The target is Rpl35a from Apansporoblastina.

Target sequence: MSCELLEKTTIKGTFVSHRRGQRRLHPKQAILTIDNVYSKDSAEKYLKNAVLFTYTRPEGEVVRIQGRIMAVHGNKGAVRATFERNLNPKAMGQRVFIKLYKVEE

Starting nanobody, numbered sequentially along the chain: QVQLQESGGGLVQSGGSLRLSCAASRNSFLVLWMGWYRQAPGNQRELVASIDINGKPYYVDSVKGRFTISRDIAENTVYLQMNSLNPEDTAVYYCKGIYDYYDRLEDYWGKGTQVTVSS

Predicted starting complex, target first:
Amino acid sequence: MSCELLEKTTIKGTFVSHRRGQRRLHPKQAILTIDNVYSKDSAEKYLKNAVLFTYTRPEGEVVRIQGRIMAVHGNKGAVRATFERNLNPKAMGQRVFIKLYKVEE
Amino acid sequence: QVQLQESGGGLVQSGGSLRLSCAASRNSFLVLWMGWYRQAPGNQRELVASIDINGKPYYVDSVKGRFTISRDIAENTVYLQMNSLNPEDTAVYYCKGIYDYYDRLEDYWGKGTQVTVSS
């Protein structure tokens, strides 16, 4: 029996960009990629999944920003997610952690 | 519930090496951060080294170049390799872990392991 890896309780992805909009009337959506997901059909499996963006200061102060996948973005497996706070643009390229469960509105 | 268990402490001569381990009892938590602290008698518990969810290490200046933190994700274990030990490193070393459990932030401390460096 293989050891269960802590990273295998989540699926890794990447924060790529904010969704661009002409005028902001509600929180920006973040565009994420999902590791090993390359098609629209595959990405649809993750709709409504919880997503975590997190970073930790050296002394253990943890910042967690929780989100939810809202929609598929394009045909190459990307998705759009909303987060309880907007992600800092400087965090582009950083990992996000997609939970194996879904959250309802 | 996560329980952290340190091991690898003991008595060592100045200039020697020890490797501390900290194993967690459960593997269903997402590990956000793990760290080693130490506490000498009469002093505050102080951070020594840490490693975040991305595997990025941090070291306090007094141990840089001598200590190395690492983790084995498969075994849910963090290690502290301590080289070139001196008597000032004598302390009880504690492991701390910070975890995400179903969107709840959890942190846990180990019971500590004694490291004694003789001159």
């Amino acid at each position: 029996m293989s050891c269960e890896l802590l990273e295998k309780t989540t699926i890794k992805g990447t924060f790529v960009s904010h969704r661009r909009g002409q005028r902001r009337l509600h929180p920006k959506q973040a565009i994420l990629t999902i590791d090993n997901v390359y098609s629209k059909d595959s990405a649809e499996k993750y709709l409504k999944n919880a997503v975590l963006f997190t970073y930790t200061r050296p002394e253990g102060e943890v910042v967690r920003i929780q989100g939810r996948i809202m929609a598929v973005h394009g045909n190459k497996g990307a998705v759009r997610a909303t987060f309880e706070r907007n992600l800092n643009p400087k965090a582009m390229g950083q990992r996000v952690f997609i939970k194996l469960y879904k959250v309802e509105e | 519930q996560v329980q952290l268990q340190e091991s690898g402490g003991g008595l060592v001569q100045s200039g020697g090496s020890l490797r501390l381990s900290c194993a967690a009892s459960r593997n269903s938590f997402l590990v956000l951060w793990m760290g080693w602290y130490r506490q000498a008698p009469g002093n505050q518990r102080e951070l020594v080294a840490s490693i975040d969810i991305n595997g990025k290490p941090y070291y306090v200046d007094s141990v840089k170049g001598r200590f190395t933190i690492s983790r084995d994700i498969a075994e849910n274990t963090v290690y502290l390799q301590m080289n070139s030990l001196n008597p000032e490193d004598t302390a009880v070393y504690y492991c701390k872990g910070i975890y995400d459990y179903y969107d709840r932030l959890e942190d846990y401390w180990g019971k500590g392991t004694q490291v004694t460096v003789s001159s």

Every structure and binding effect here is computed, and however plausible, none has been measured.

## Round 1

We begin in the binder's CDR3 with Y102F+D103F. Y102 rests against target Y101, while D103 forms a salt bridge with target K99, hydrogen-bonds to R64 and Y101, and touches Q66. Carrying both replacements, the binder is predicted to bind far worse than the starting design, which remains the current lead. No reliable pose emerges. Phenylalanine offers neither charge nor side-chain hydrogen bonds, a possible cost, though we cannot separate the two changes.

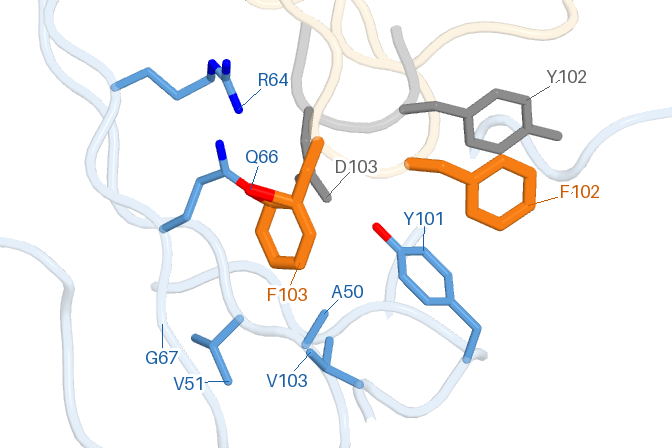
D103F and Y102F near target R64, Q66 and Y101, with old side chains gray, new ones orange and target residues blue. The close-ups each come from a single predicted structure, whose polar contacts are dashed; only those that persist from model to model count as bonds in the text.

## Round 2

Next comes W33Y+L105M. In CDR1, W33 lies against target T56, E59 and G60 and hydrogen-bonds to the backbone of R57 and P58. In CDR3, L105 contacts target V62 and R64. Against the target, this form is predicted to perform better, and it becomes the current lead. Y33 covers much the same patch, keeping the P58 bond, and M105 retains leucine's partners. The smaller ring or the flexible methionine may fit more comfortably, even though binder D103 loses its salt bridge.

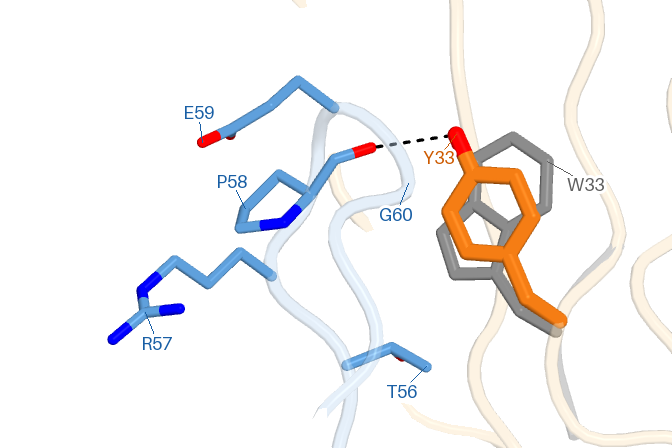
W33Y beside target residues T56 to G60.

## Round 3

Now consider S50F+D100Q. S50, in CDR2, hydrogen-bonds to the backbone of target P58. D100, in CDR3, touches target L52 and pairs with the positive R64 and K99. The replacements render the modelled binder far less potent, so we drop them. There is no trustworthy pose, but glutamine cannot form salt bridges, and phenylalanine may crowd a site that suits serine.

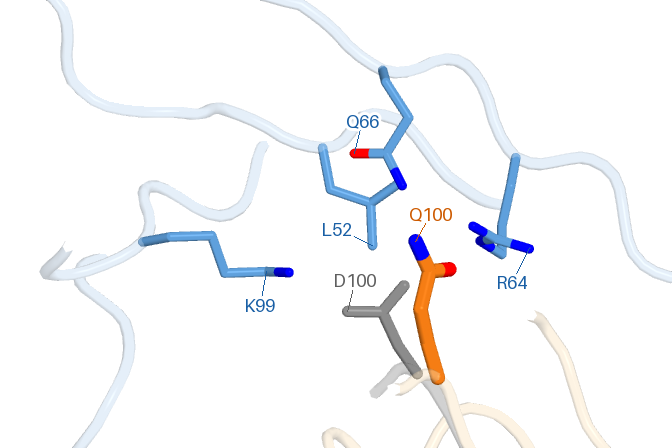
D100Q laid onto the earlier pose, near target L52, R64 and K99.

## Round 4

Here we have G55D+Y102P+R104G. G55, in CDR2, has no lasting target contact. Y102 leans on target Y101 and makes backbone hydrogen bonds to it and K99, while R104 grazes target R64. If these replacements were made, binding would probably be improved, the model says, and we adopt all three.

The pose shifts. P102 meets target E7 and makes a backbone hydrogen bond to R64, and binder S28 gains a hydrogen bond to target E4. D55 and G104 contribute little directly. Proline and glycine may reshape CDR3 helpfully, but the credit belongs to the set.

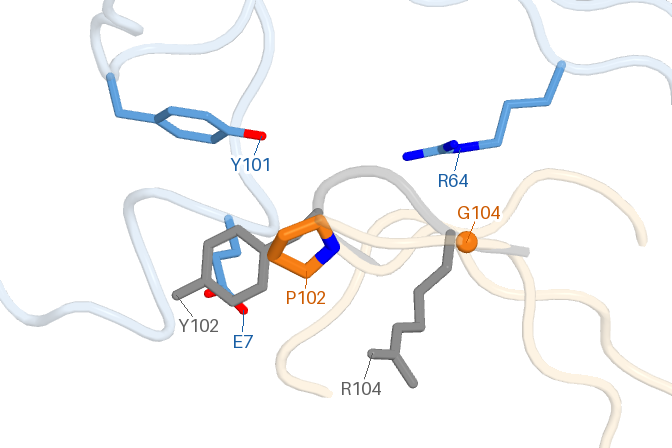
Y102P and R104G with target E7, R64 and Y101.

## Round 5

S28D+F29Y takes us to CDR1, where S28 bonds to target E4 and F29 sits against target E7. Of the two, the current lead and this variant, the better predicted binder is the lead. D28 brings a negative charge close to E4, and Y29 only brushes target K8. Repulsion and lost packing may both contribute.

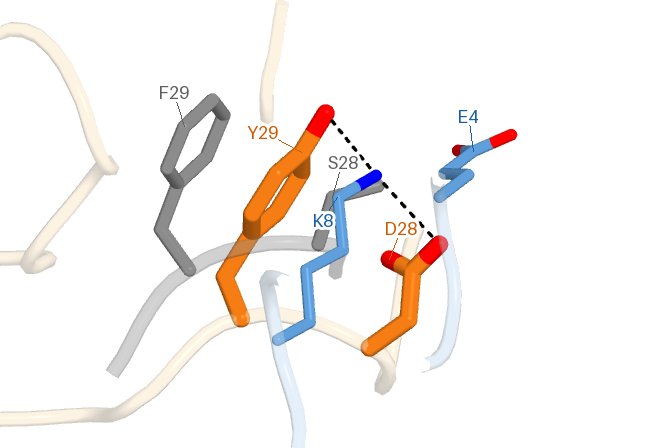
S28D and F29Y near target E4 and K8, with the old binder laid onto the new pose.

## Round 6

It is through F29Y+Y58E that the binder is modified next. F29 contacts target E7, and Y58, in CDR2, rests on target P58. Predicted affinity falls sharply, and the current lead stays. Without a credible pose, we cannot say which replacement does the damage.

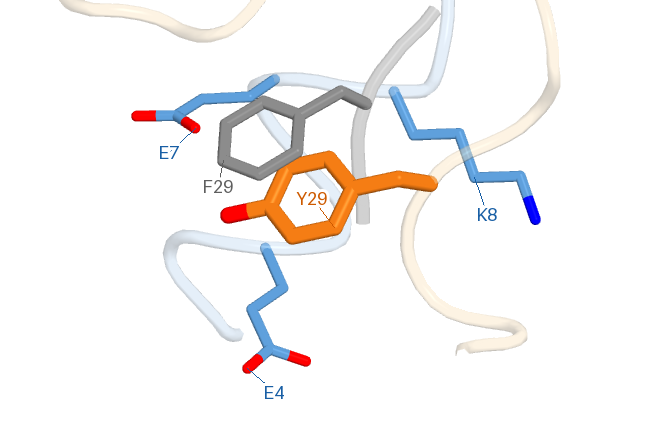
F29Y laid onto the earlier pose, beside target E4, E7 and K8.

## Round 7

F29Y+P57I again alters the ring facing target E7, along with a CDR2 proline that makes no steady contact. Carrying this pair, the binder is expected to bind worse than the current lead, so we move on. In a shifted pose, Y29 reaches target L6 and Y101, I57 has no partner, and binder S28 lets go of target E4. Losing that anchor may outweigh the new packing.

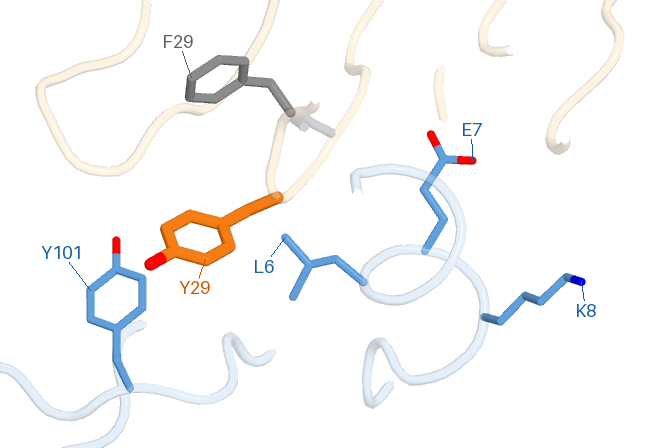
F29Y among target L6, E7, K8 and Y101.

## Round 8

In Y58L+I98F, the outgoing residues are Y58, on target P58, and CDR3's I98, on target V62. Against the target, this form performs far worse in the prediction and is discarded. No dependable pose is found. A rigid ring may be too bulky beside V62, though the leucine could also be responsible.

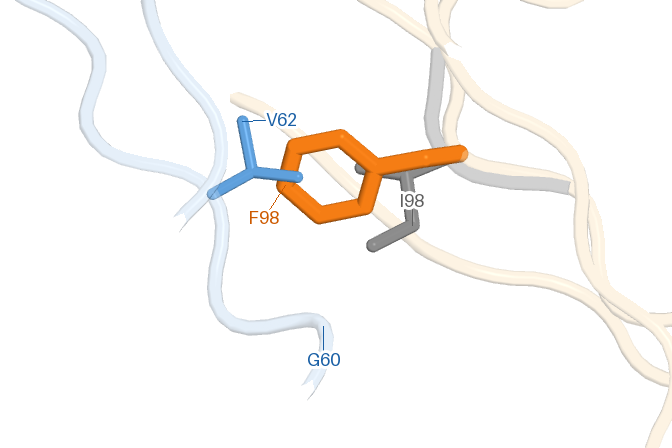
I98F laid onto the earlier pose, near target G60 and V62.

## Round 9

S28Y+G104W replaces the serine bonded to target E4 and the glycine that skims target R64. It renders the binder much less potent in the model, and the current lead stands. Y28 loses E4 and scarcely reaches target E7, while W104 still only skims R64. The added bulk apparently buys nothing and may strain both loops.

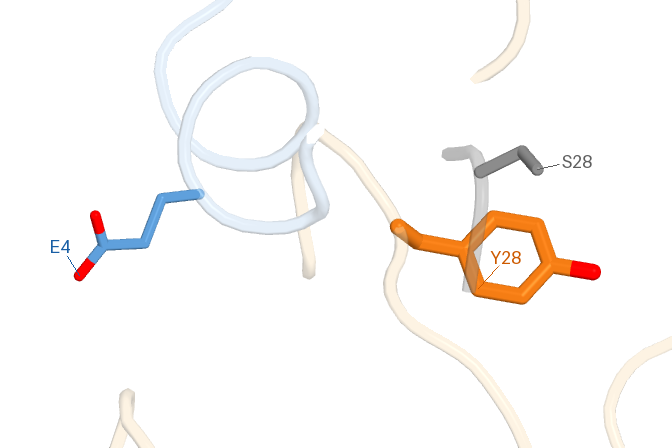
S28Y beside target E4.

## Round 10

S28D+F29Y+D107P revisits the residues on target E4 and E7 and adds a CDR3 position with no steady contact. If it were made, predicted binding would be essentially untouched, so we keep the current lead. D28 lies against E4 without serine's hydrogen bond, and Y29 stays on E7. Compared with round 5, P107 seems to offset the loss, perhaps through loop shape, since it has no target partner itself.

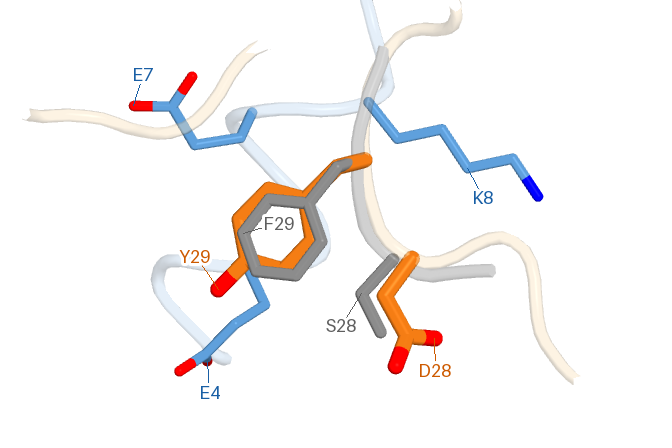
S28D and F29Y with target E4, E7 and K8.

## Round 11

S28F+I98F changes the binder's contacts with target E4 and V62, respectively. Of the current lead and this variant, the lead is by far the better predicted binder and stays. The variant has no convincing pose. Phenylalanine cannot supply serine's hydrogen bond, and I98F has now featured in two large losses, though never alone.

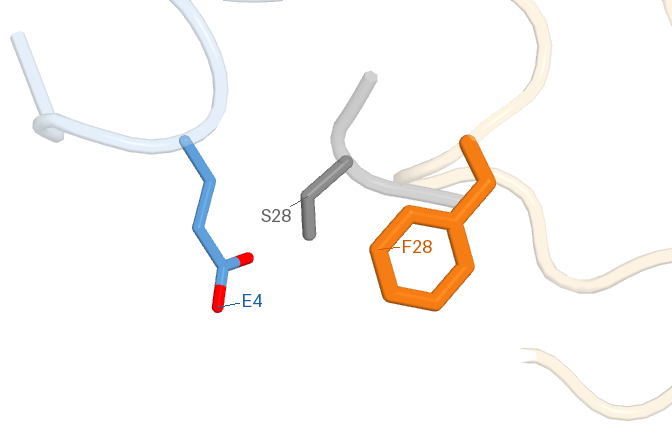
S28F laid onto the earlier pose, next to target E4.

## Round 12

Through F29S+D100N, we modify the ring on target E7 and the aspartate bridging target R64 and K99. Computed affinity drops steeply, and neither replacement is kept. Again no pose is reliable. Asparagine has nearly aspartate's shape, so, as in round 3, the missing charge is a suspect, although losing F29's ring may matter too.

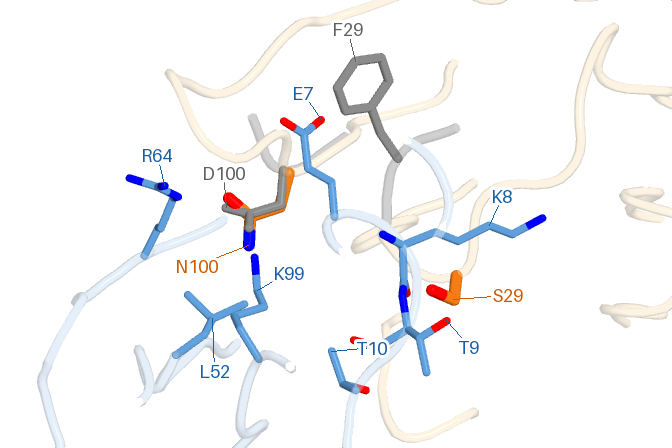
D100N and F29S laid onto the earlier pose, near target E7, R64 and K99.

## Round 13

P57I+Y58E combines two CDR2 replacements we have met separately. P57 has no regular target partner, and Y58 rests on target P58. Carrying both, the binder is predicted to bind better, and it becomes the current lead.

E58 keeps the P58 contact and adds a hydrogen bond to target E59's backbone. I57 has no steady contact, but binder D52 now bonds to target T56, and binder N27 to target K8. Removing proline may let CDR2 settle into these bonds. Both replacements fared poorly alongside F29Y, so either they need each other or that partner hurt them.

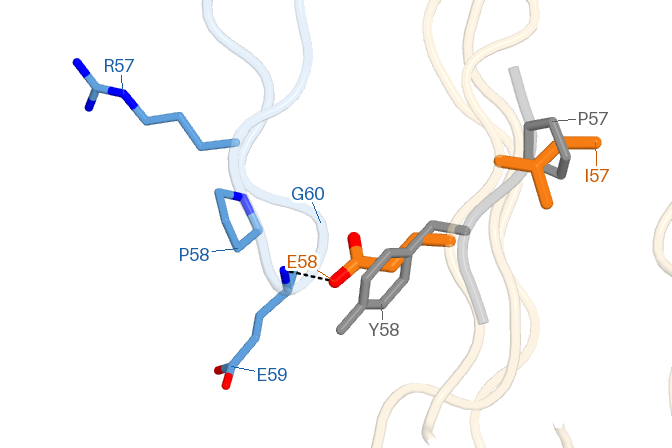
Y58E and P57I beside target residues R57 to G60.

## Round 14

F29Y+D103Y concerns two residues now at the margin: F29 grazes target E7 and K8, and D103 grazes target R64. Against the target, this form is predicted to perform on a par with the current lead, which we retain. Both tyrosines remain peripheral. The binder loses its R26 salt bridge to target E4 and its N27 bond to K8, so the contacts do not fully explain the tie.

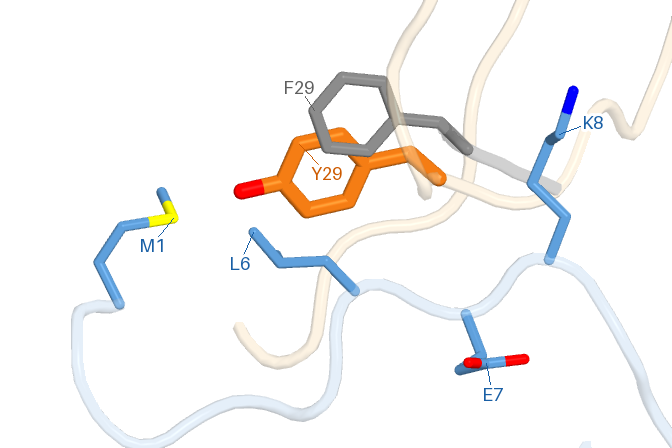
F29Y near target L6, E7 and K8.

## Round 15

S28Y+E58W replaces the serine bonded to target E4 and the glutamate engaging target P58 and E59. It renders the binder less potent, by prediction, and is set aside. Y28 finds no steady partner, W58 hardly reaches P58, and binder R26 and N27 lose their bonds to target E4 and K8. The large rings probably fail to repay the polar contacts they displace.

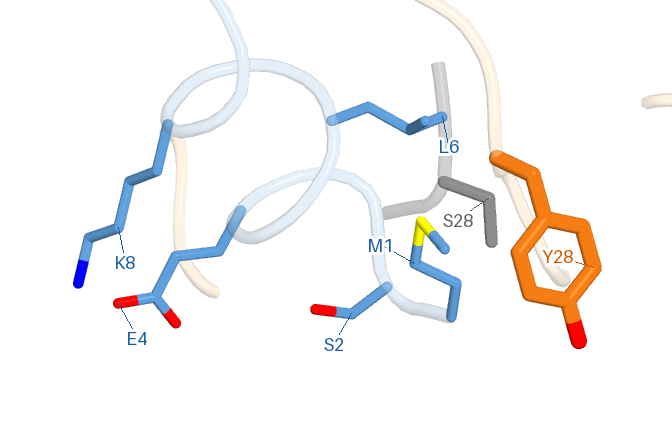
S28Y near target E4, L6 and K8.

## Round 16

With I53W+E58V, we change a CDR2 isoleucine lying on target F97 and, again, the glutamate at target P58 and E59. If these replacements were made, modelled binding would probably be severely compromised, so the current lead holds. No firm pose results. Tryptophan may crowd F97, and valine cannot make glutamate's side-chain hydrogen bond.

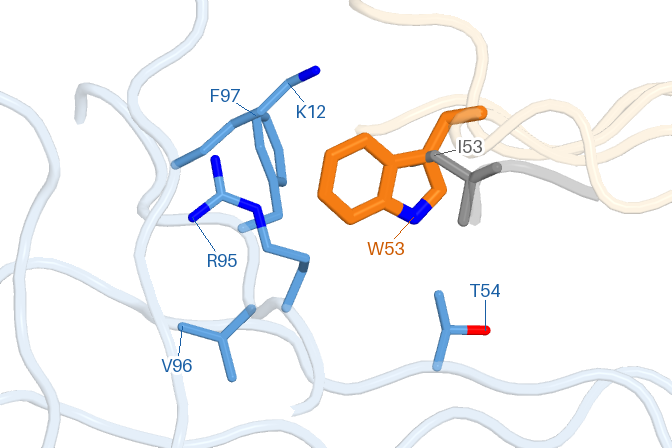
I53W beside target T54, R95 and F97.

## What this target wants

The best design comes from round 13. It carries W33Y+G55D+P57I+Y58E+Y102P+R104G+L105M and is predicted, with a confidently modelled interface, to bind far better than the start.

Final sequence: QVQLQESGGGLVQSGGSLRLSCAASRNSFLVLYMGWYRQAPGNQRELVASIDINDKIEYVDSVKGRFTISRDIAENTVYLQMNSLNPEDTAVYYCKGIYDYPDGMEDYWGKGTQVTVSS

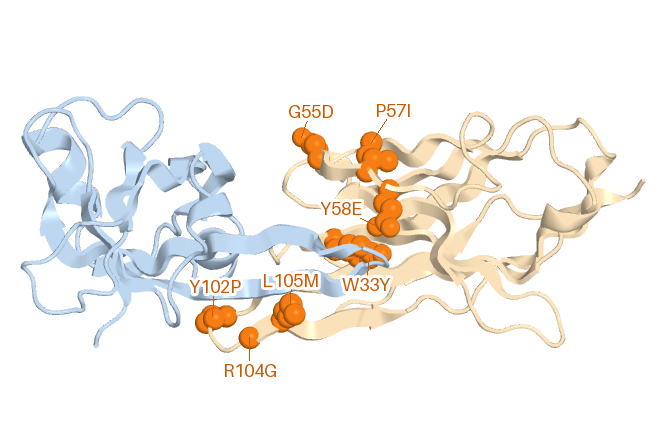
The final complex, with the target pale blue, the binder pale orange and side chains that differ from the start as orange spheres.

The predictions favor complementary charge and hydrogen bonding: a positive binder R26 and a small, polar S28 at target E4, N27 at target K8, and a negative D100 between target R64 and K99. In CDR2, they favor polar D52, N54, K56 and E58, bonding along target T54, T56 and E59.

For packing, they favor binder L32, Y33, I98 and M105 around target V62, and I53 on target F97. In CDR3, they favor P102 and G104, whose backbones bond to target R64.

They disfavor neutralizing D100 and placing large aromatic rings at binder positions 28, 50, 53, 98 or 104. All of these were tried in combinations, so each warning is an inference, and the same replacement can fare differently with different partners.